Scientist: The target is a stress-response A/B barrel domain-containing protein from Hypocreales, possibly a single domain of it: MLTTPPRTCFEHHSIDSRPDHRYSNQQTKKMAPVTHIVLFEFKPEVTKTQRDELSAEMLGLKDKCIHSKTQKPYILRSSGGTDNSIEGLQHGITHAFVVEFASVEDRQYYVKEDPAHIAFVNKLFPFLAKPYIIDFTPGEFN

The starting design is an 81-residue minibinder: VTRAEMFRTFSELIMRQREKAKEAKLSSDAQFRILMRASREFDEAMERGEFEELTLEELREVLDEMFREEKEKELAKKRAQ

Structure prediction before any mutation:
């Protein structure tokens, strides 16, 4: 009886386009963009030259990461830099990177399967004191 | 050999070198030189489309030679102290 939400109100003469967002919400979430933030705190013995080369490798993943299903690059944007904040609240973090994906699926592939990304992580980790990662879909606060 | 298999094998070589460097107590600087040379050689091979078992074997040989050279440097450094 109440399966059609606005039927308890008035019939619309020109409207056959009631949005049915409930049926597409799961597919929309899978297609939702993801921003992937990676912060580095390097071990104290790691030199500026070493940090610069590892940073260049991180940025180079945009060209190296190819999706197995499409055989095409899938990172939309990648940027990064050294902290230049003025609040003094960086807590040992010196390097930040922002990687943007078109979809949750692309982020999942990057994290779990992409062999170029995995090779880089294996090379990187001996030089980090701590990695920090936070991901979000723009505009979503849960 | 596929592109993905090249990267997976390269990742295994990297992990093996990390273990060797840890066991030999190589400096962070020595470990970095080994890993980044390997990365440069691998990247050049991938750019040339050299997706072959021989390419990976040659890379393993480069890594083994560099490991021996870095060990010699570390030992010579200790004797000079």
């Amino acid at each position: 009886m109440l399966t059609t939400p606005p039927r308890t109100c008035f019939e619309h003469h020109s409207i056959d386009s009631r949005p049915d967002h409930r049926y597409s919400n799961q597919q929309t979430k899978k297609m939702a963009p993801v921003t992937h933030i990676v912060l580095f705190e390097f071990k104290p013995e790691v030199t500026k030259t070493q940090r610069d080369e590892l940073s260049a490798e991180m940025l180079g993943l945009k060209d190296k990461c190819i999706h197995s299903k499409t055989q095409k690059p899938y990172i939309l944007r990648s940027s990064g830099g050294t902290d230049n904040s003025i609040e003094g609240l960086q807590h040992g973090i010196t390097h930040a990177f922002v990687v943007e994906f078109a979809s949750v699926e692309d982020r999942q592939y990057y994290v779990k399967e992409d062999p170029a990304h995995i090779a880089f992580v294996n090379k990187l980790f001996p030089f980090l004191a701590k990695p920090y990662i936070i991901d979000f879909t723009p505009g979503e606060f849960n | 050999v596929t592109r993905a298999e090249m990267f997976r094998t390269f990742s295994e070589l990297i992990m093996r070198q990390r273990e060797k460097a840890k066991e030999a107590k190589l400096s962070s600087d020595a470990q970095f030189r080994i890993l980044m040379r390997a990365s440069r050689e691998f990247d050049e091979a991938m750019e040339r489309g050299e997706f072959e078992e021989l390419t990976l074997e040659e890379l393993r040989e480069v890594l083994d030679e560099m490991f021996r050279e870095e060990k010699e440097k570390e030992l010579a450094k200790k004797r000079a102290q």

How does it sit?

Colleague: Two helices meet the target. On the first, binder Arg3 hydrogen-bonds to the backbone of target Lys64, Phe7 rests on target Pro115 and Ala116, and binder Ser11, Ile14, Met15 and Arg18 gather around target Asn122. On the second, Phe32 and Leu35 meet target Phe127, while Asp29, Ser39 and Asp43 make polar contacts with target Gln50, Lys123 and Lys64, respectively. All structures and outcomes here are computed, not measured.

Scientist: With that as the running best, what does L35Q do?

Colleague: It is expected to hurt badly. Binder Leu35 lies against target Phe127, and with glutamine there is no reliable bound pose. A polar amide is probably a poor replacement for hydrocarbon beside that aromatic ring.

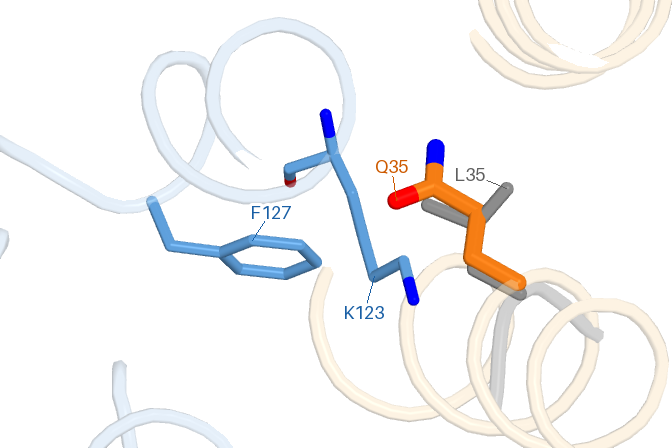
L35Q beside target Lys123 and Phe127, with the old side chain gray, the new one orange and target residues blue. These views use one predicted model apiece and draw its polar contacts as dashes; the discussion ignores those that don't recur across predictions.

Scientist: What about I14R, on the first helix?

Colleague: That should hurt greatly. Isoleucine fits against target Asn122 and Lys123, whereas the arginine candidate cannot be placed with confidence. A long, positive side chain may crowd this spot and repel the lysine.

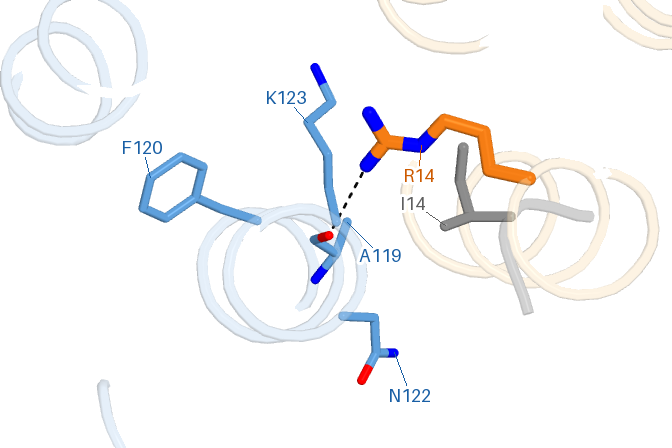
I14R with target Ala119, Phe120, Asn122 and Lys123.

Scientist: And the pair I14R/F32W?

Colleague: It too is expected to hurt severely. Binder Phe32 nestles among target Gln50, Glu53, Leu54 and Phe127, and enlarging it does not restore a convincing pose. Since I14R is damaging alone, tryptophan's own effect stays unknown.

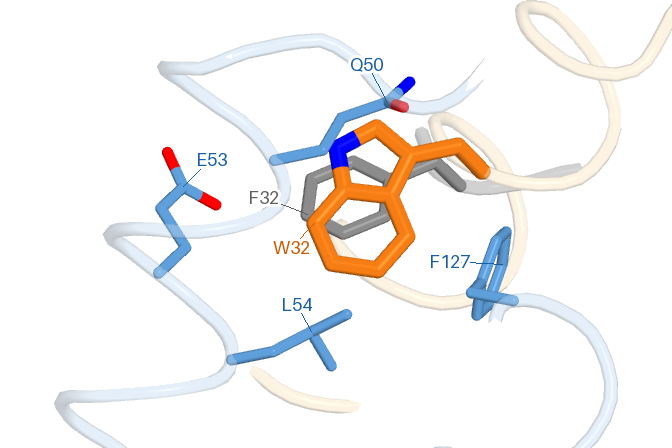
F32W laid onto the earlier design's pose, with target Gln50, Glu53, Leu54 and Phe127.

Scientist: How does R8L fare?

Colleague: The prediction is that it hurts a great deal. Arg8, on the binder's first helix, only grazes target Pro115, yet leucine leaves the docking uncertain. The contacts don't explain so large an effect.

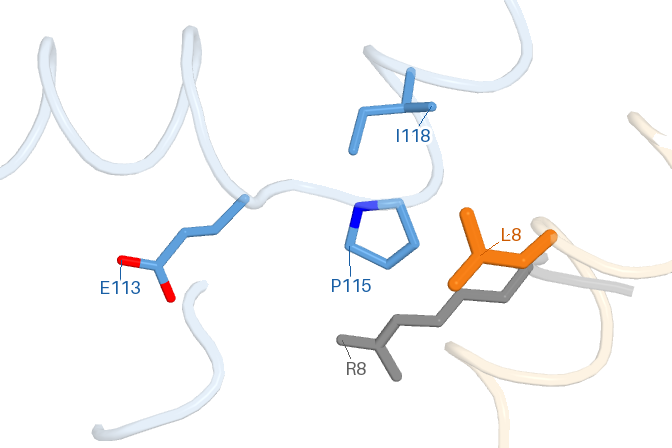
R8L near target Glu113, Pro115 and Ile118.

Scientist: What happens next door, with F7L?

Colleague: Expect it to hurt heavily. The binder's ring covers target Pro115 and Ala116, and no dependable pose emerges with leucine. Aromatic rings often stack well on proline, so being hydrophobic may not be enough here.

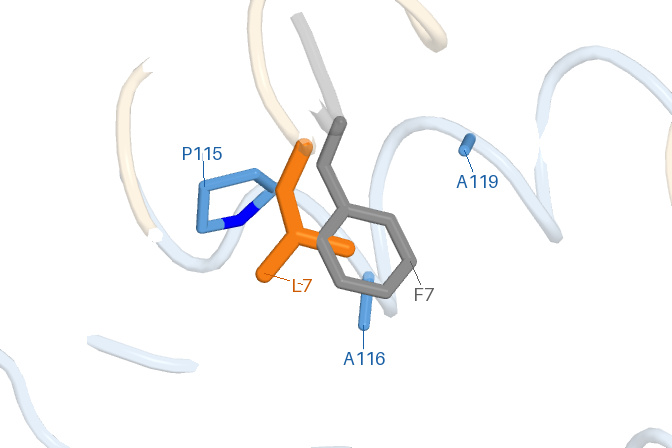
F7L with target Pro115, Ala116 and Ala119.

Scientist: And F32D, on the second helix?

Colleague: It is expected to hurt sharply, and the binder's placement becomes unclear. Aspartate removes the ring that meets target Leu54 and Phe127, and would put negative charge near target Glu53. Either could contribute.

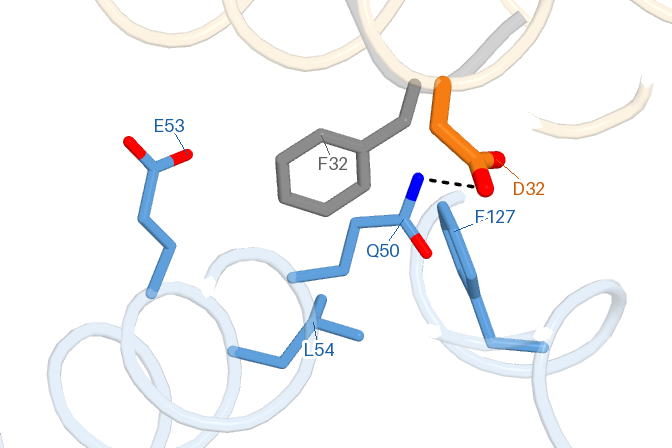
F32D among target Gln50, Glu53, Leu54 and Phe127.

Scientist: What does R18T/E47A do?

Colleague: This pair is expected to help, and becomes the running best. Threonine keeps binder Arg18's contact with target Pro126 but gives up its hydrogen bond to the backbone of target Asn122. Position 47, on the second helix, has no steady target contact either way. The contacts offer no clear reason for the gain, and neither mutation can take sole credit.

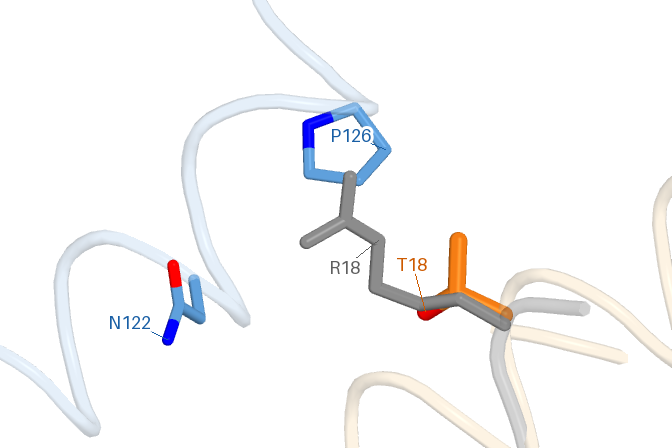
R18T beside target Asn122 and Pro126.

Scientist: Suppose S28L/E72R is added to that.

Colleague: Little change is expected, so neither is kept. On the second helix, Ser28 brushes target Glu45, Val46, Gln50 and Phe127, while leucine settles against target Lys43, Glu45 and Phe127. Binder Phe10 and Ile14 also pick up contacts, and position 72, on the third helix, stays off the interface. Extra contact need not improve a design.

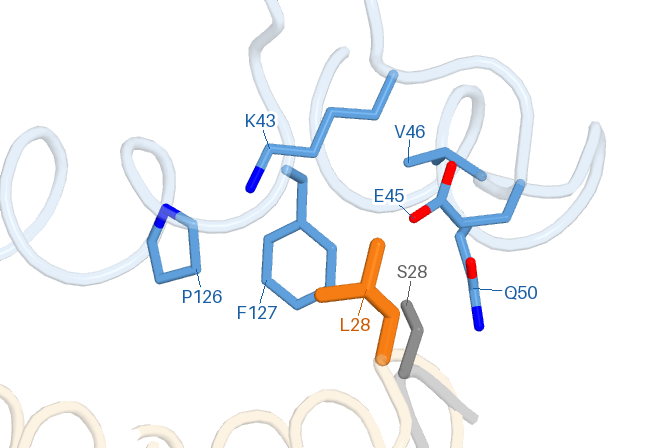
S28L with target Lys43, Glu45, Val46, Gln50, Pro126 and Phe127.

Scientist: How about R8P?

Colleague: That is predicted to hurt badly, leaving no trustworthy pose. Proline could disrupt the first helix, but leucine also fares poorly here, so arginine may supply something beyond its faint touch on target Pro115.

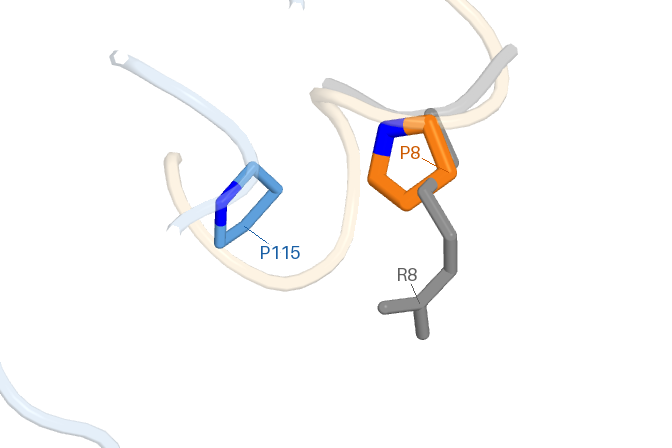
R8P laid onto the earlier design's pose, near target Pro115.

Scientist: What comes of L35K?

Colleague: It should hurt severely. In the running best, Leu35 touches both Lys123 and Phe127 of the target; with lysine, the complex is uncertain. As with glutamine, a polar group probably suits this spot poorly, and like charges may add repulsion.

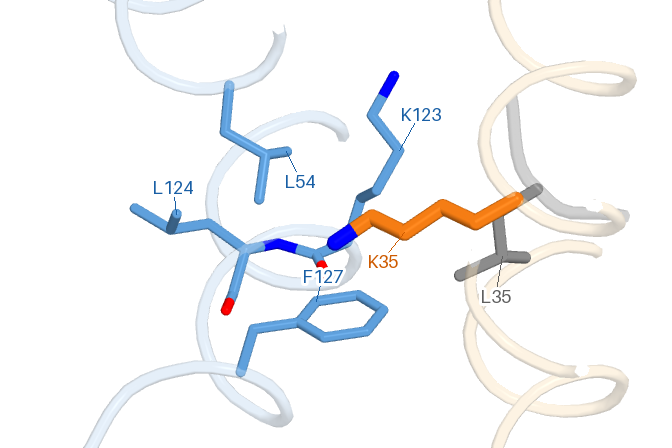
L35K laid onto the earlier design's pose, with target Leu54, Lys123, Leu124 and Phe127.

Scientist: And F7Y?

Colleague: Tyrosine is expected to help, and joins the running best. It covers target Pro115 and Ala116 just as phenylalanine does, preserving the aromatic face. No new hydrogen bond appears for its hydroxyl, so the improvement itself is unexplained.

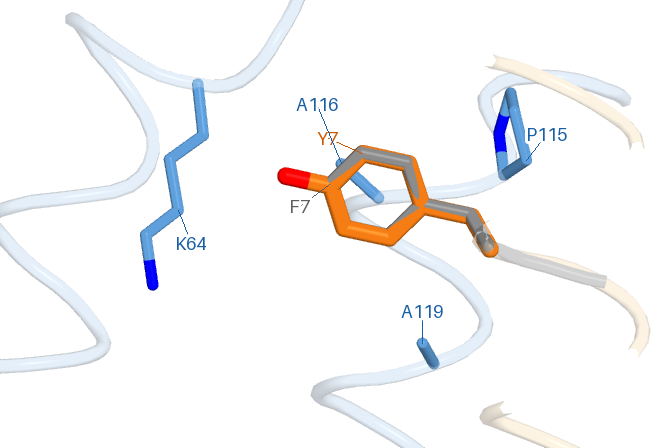
F7Y with target Lys64, Pro115, Ala116 and Ala119.

Scientist: From there, what does Y7V do?

Colleague: It is predicted to hurt greatly, with no secure pose. Short, branched valine probably cannot span target Pro115 and Ala116 as tyrosine does. Together with leucine, it suggests that this position needs a ring.

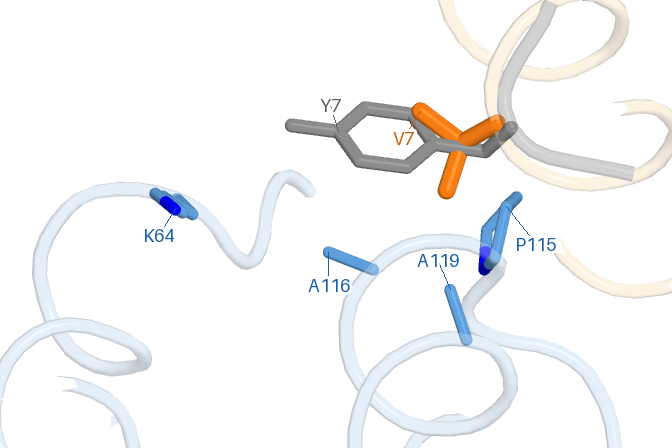
Y7V with target Lys64, Pro115, Ala116 and Ala119.

Scientist: What about E74D, on the third helix?

Colleague: It should neither help nor hurt, and the running best stands. The side chain shortens but keeps its charge, and neither version makes lasting contact with the target.

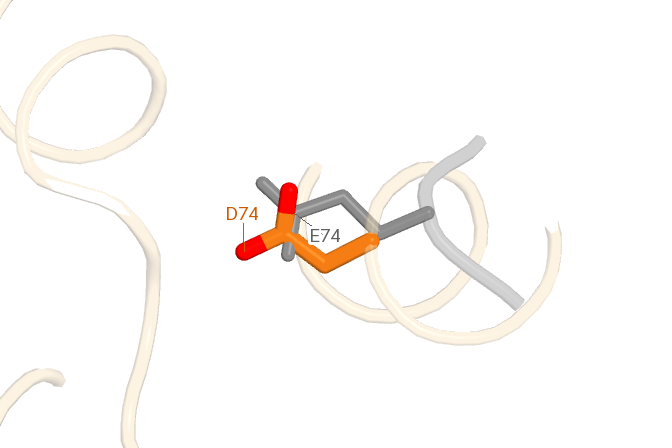
E74D, with no target residue close enough to draw.

Scientist: And D43N, on the second?

Colleague: Expect that to hurt a lot. The salt bridge to target Lys64 becomes a hydrogen bond, and binder Met36 loses contact with target Glu57. Asparagine is about the size of aspartate, which points to the missing charge as the likely cause.

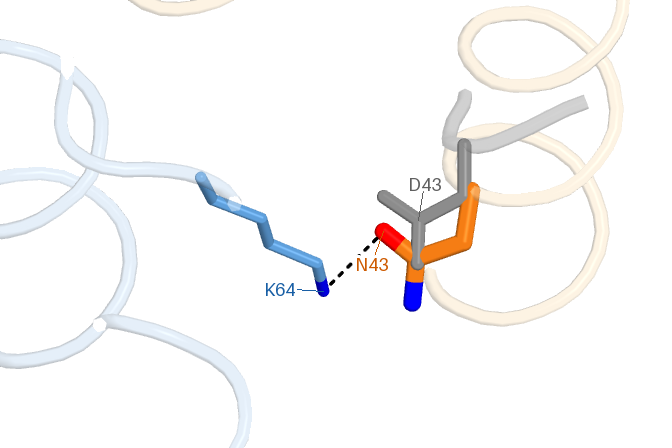
D43N beside target Lys64.

Scientist: How does L35W turn out?

Colleague: It is expected to hurt heavily. Leucine's fit against target Lys123 and Phe127 gives way to an unresolved pose. Tryptophan is largely nonpolar but much bulkier, so size seems to matter here as well as polarity.

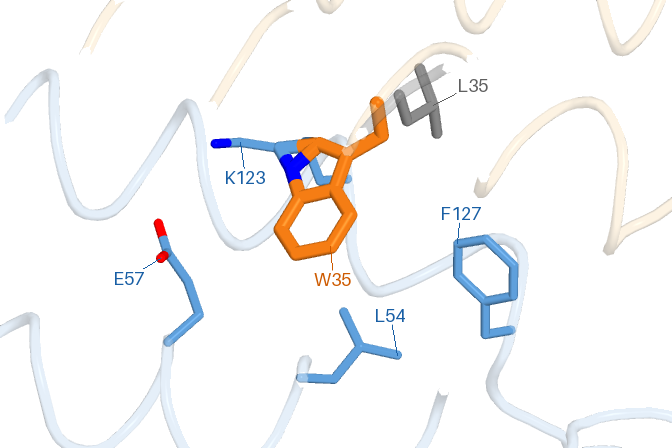
L35W with target Leu54, Glu57, Lys123 and Phe127.

Scientist: What of F10L, on the first helix?

Colleague: This mutation should help, and it is carried forward. Phenylalanine has no consistent target contact, whereas leucine rests on target Ala119. The smaller, more flexible side chain may settle more easily against that methyl group.

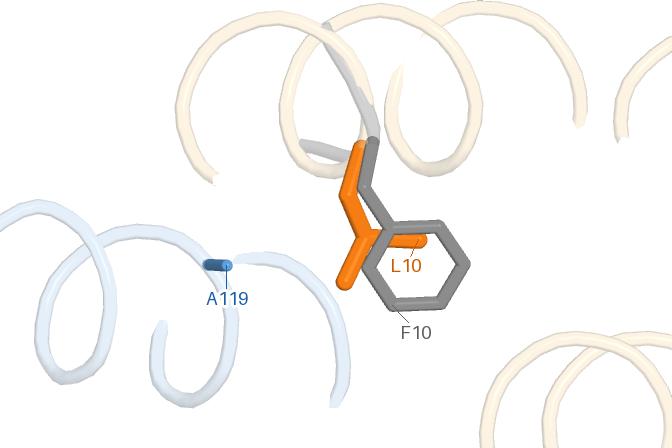
F10L beside target Ala119.

Scientist: And Y7I/L35F together?

Colleague: They are expected to hurt badly, and no credible pose remains. One removes the ring over target Pro115 and Ala116; the other adds bulk by target Lys123 and Phe127. Both fit the earlier patterns, but this candidate cannot separate their effects.

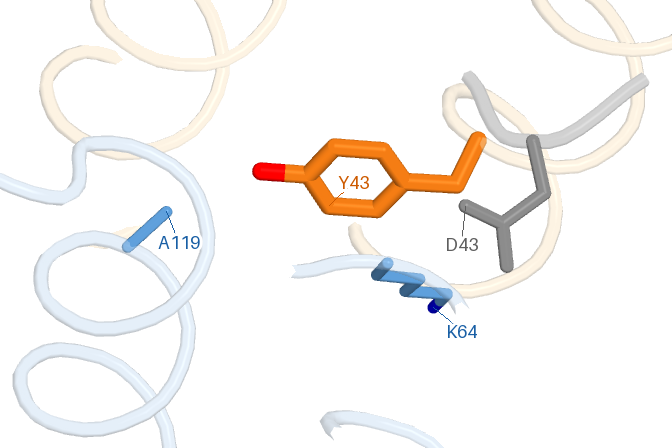
D43Y laid onto the earlier design's pose, with target Lys64 and Ala119.

Scientist: And Q31L, on the second helix?

Colleague: It is predicted to help, giving a new running best. Glutamine only skims target Phe127, while leucine lies against the ring, plausibly extending the nonpolar patch formed by binder Phe32 and Leu35. Binder Ser11 also gains a hydrogen bond to the backbone of target Ala119.

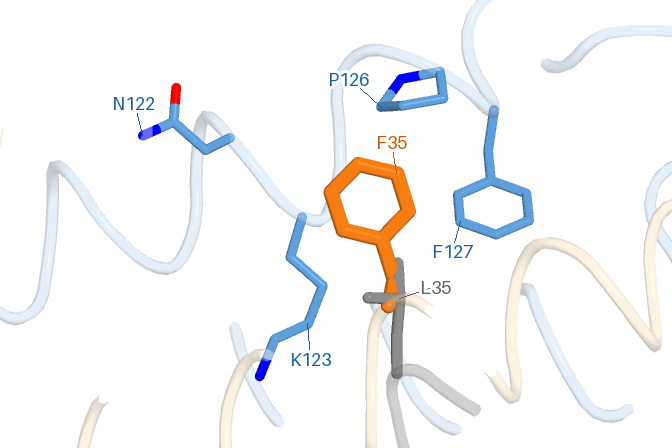
L35F with target Asn122, Lys123, Pro126 and Phe127.

Scientist: What about D43Y, which comes between F10L and Y7I/L35F?

Colleague: Against the F10L design, it is expected to hurt severely, with no reliable pose. Like asparagine, tyrosine cannot keep the salt bridge to target Lys64, and its bulk may add to the problem.

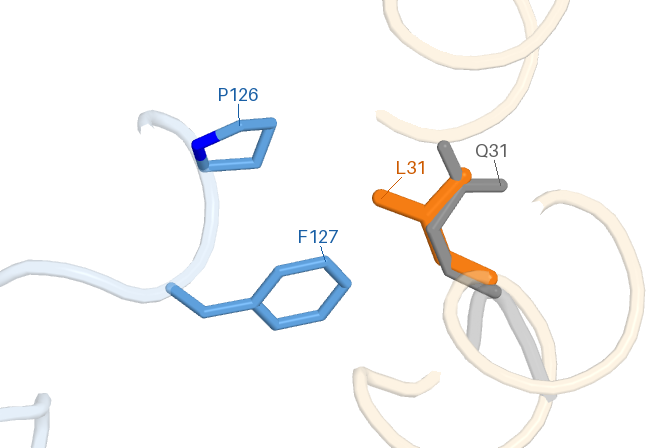
Q31L beside target Pro126 and Phe127.

Scientist: Which design is best overall?

Colleague: The one carrying F7Y/F10L/R18T/Q31L/E47A, which has a confidently modelled interface and is predicted to be far better than the start: VTRAEMYRTLSELIMRQTEKAKEAKLSSDALFRILMRASREFDEAMARGEFEELTLEELREVLDEMFREEKEKELAKKRAQ

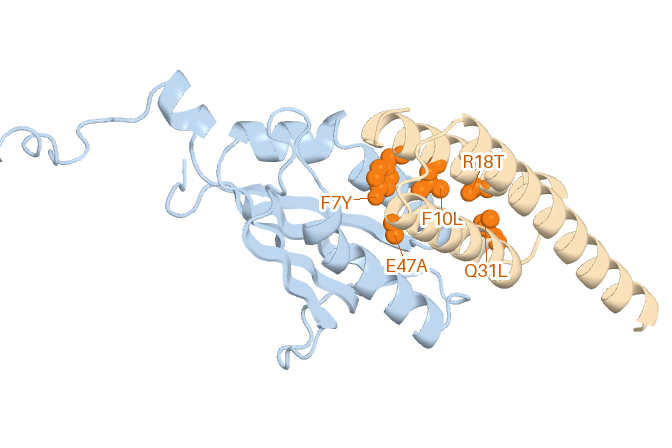
The final complex, target pale blue and binder pale orange, with side chains that differ from the start as orange spheres.

Scientist: So what does this target want from a binder?

Colleague: On the binder's first helix, the predictions favor an aromatic ring at 7, preferably tyrosine, over target Pro115 and Ala116, leucine at 10 against target Ala119, and isoleucine at 14 beside target Asn122 and Lys123. They also favor keeping binder Arg8, for unclear reasons, and support Thr18 and Ala47 only as a pair.

On the second helix, they favor nonpolar Leu31, Phe32 and Leu35 around target Phe127, and negatively charged Asp43 opposite target Lys64. They argue against losing the ring at binder position 7, arginine at 14, aspartate at 32, polar or very bulky side chains at 35, and removing the charge at 43.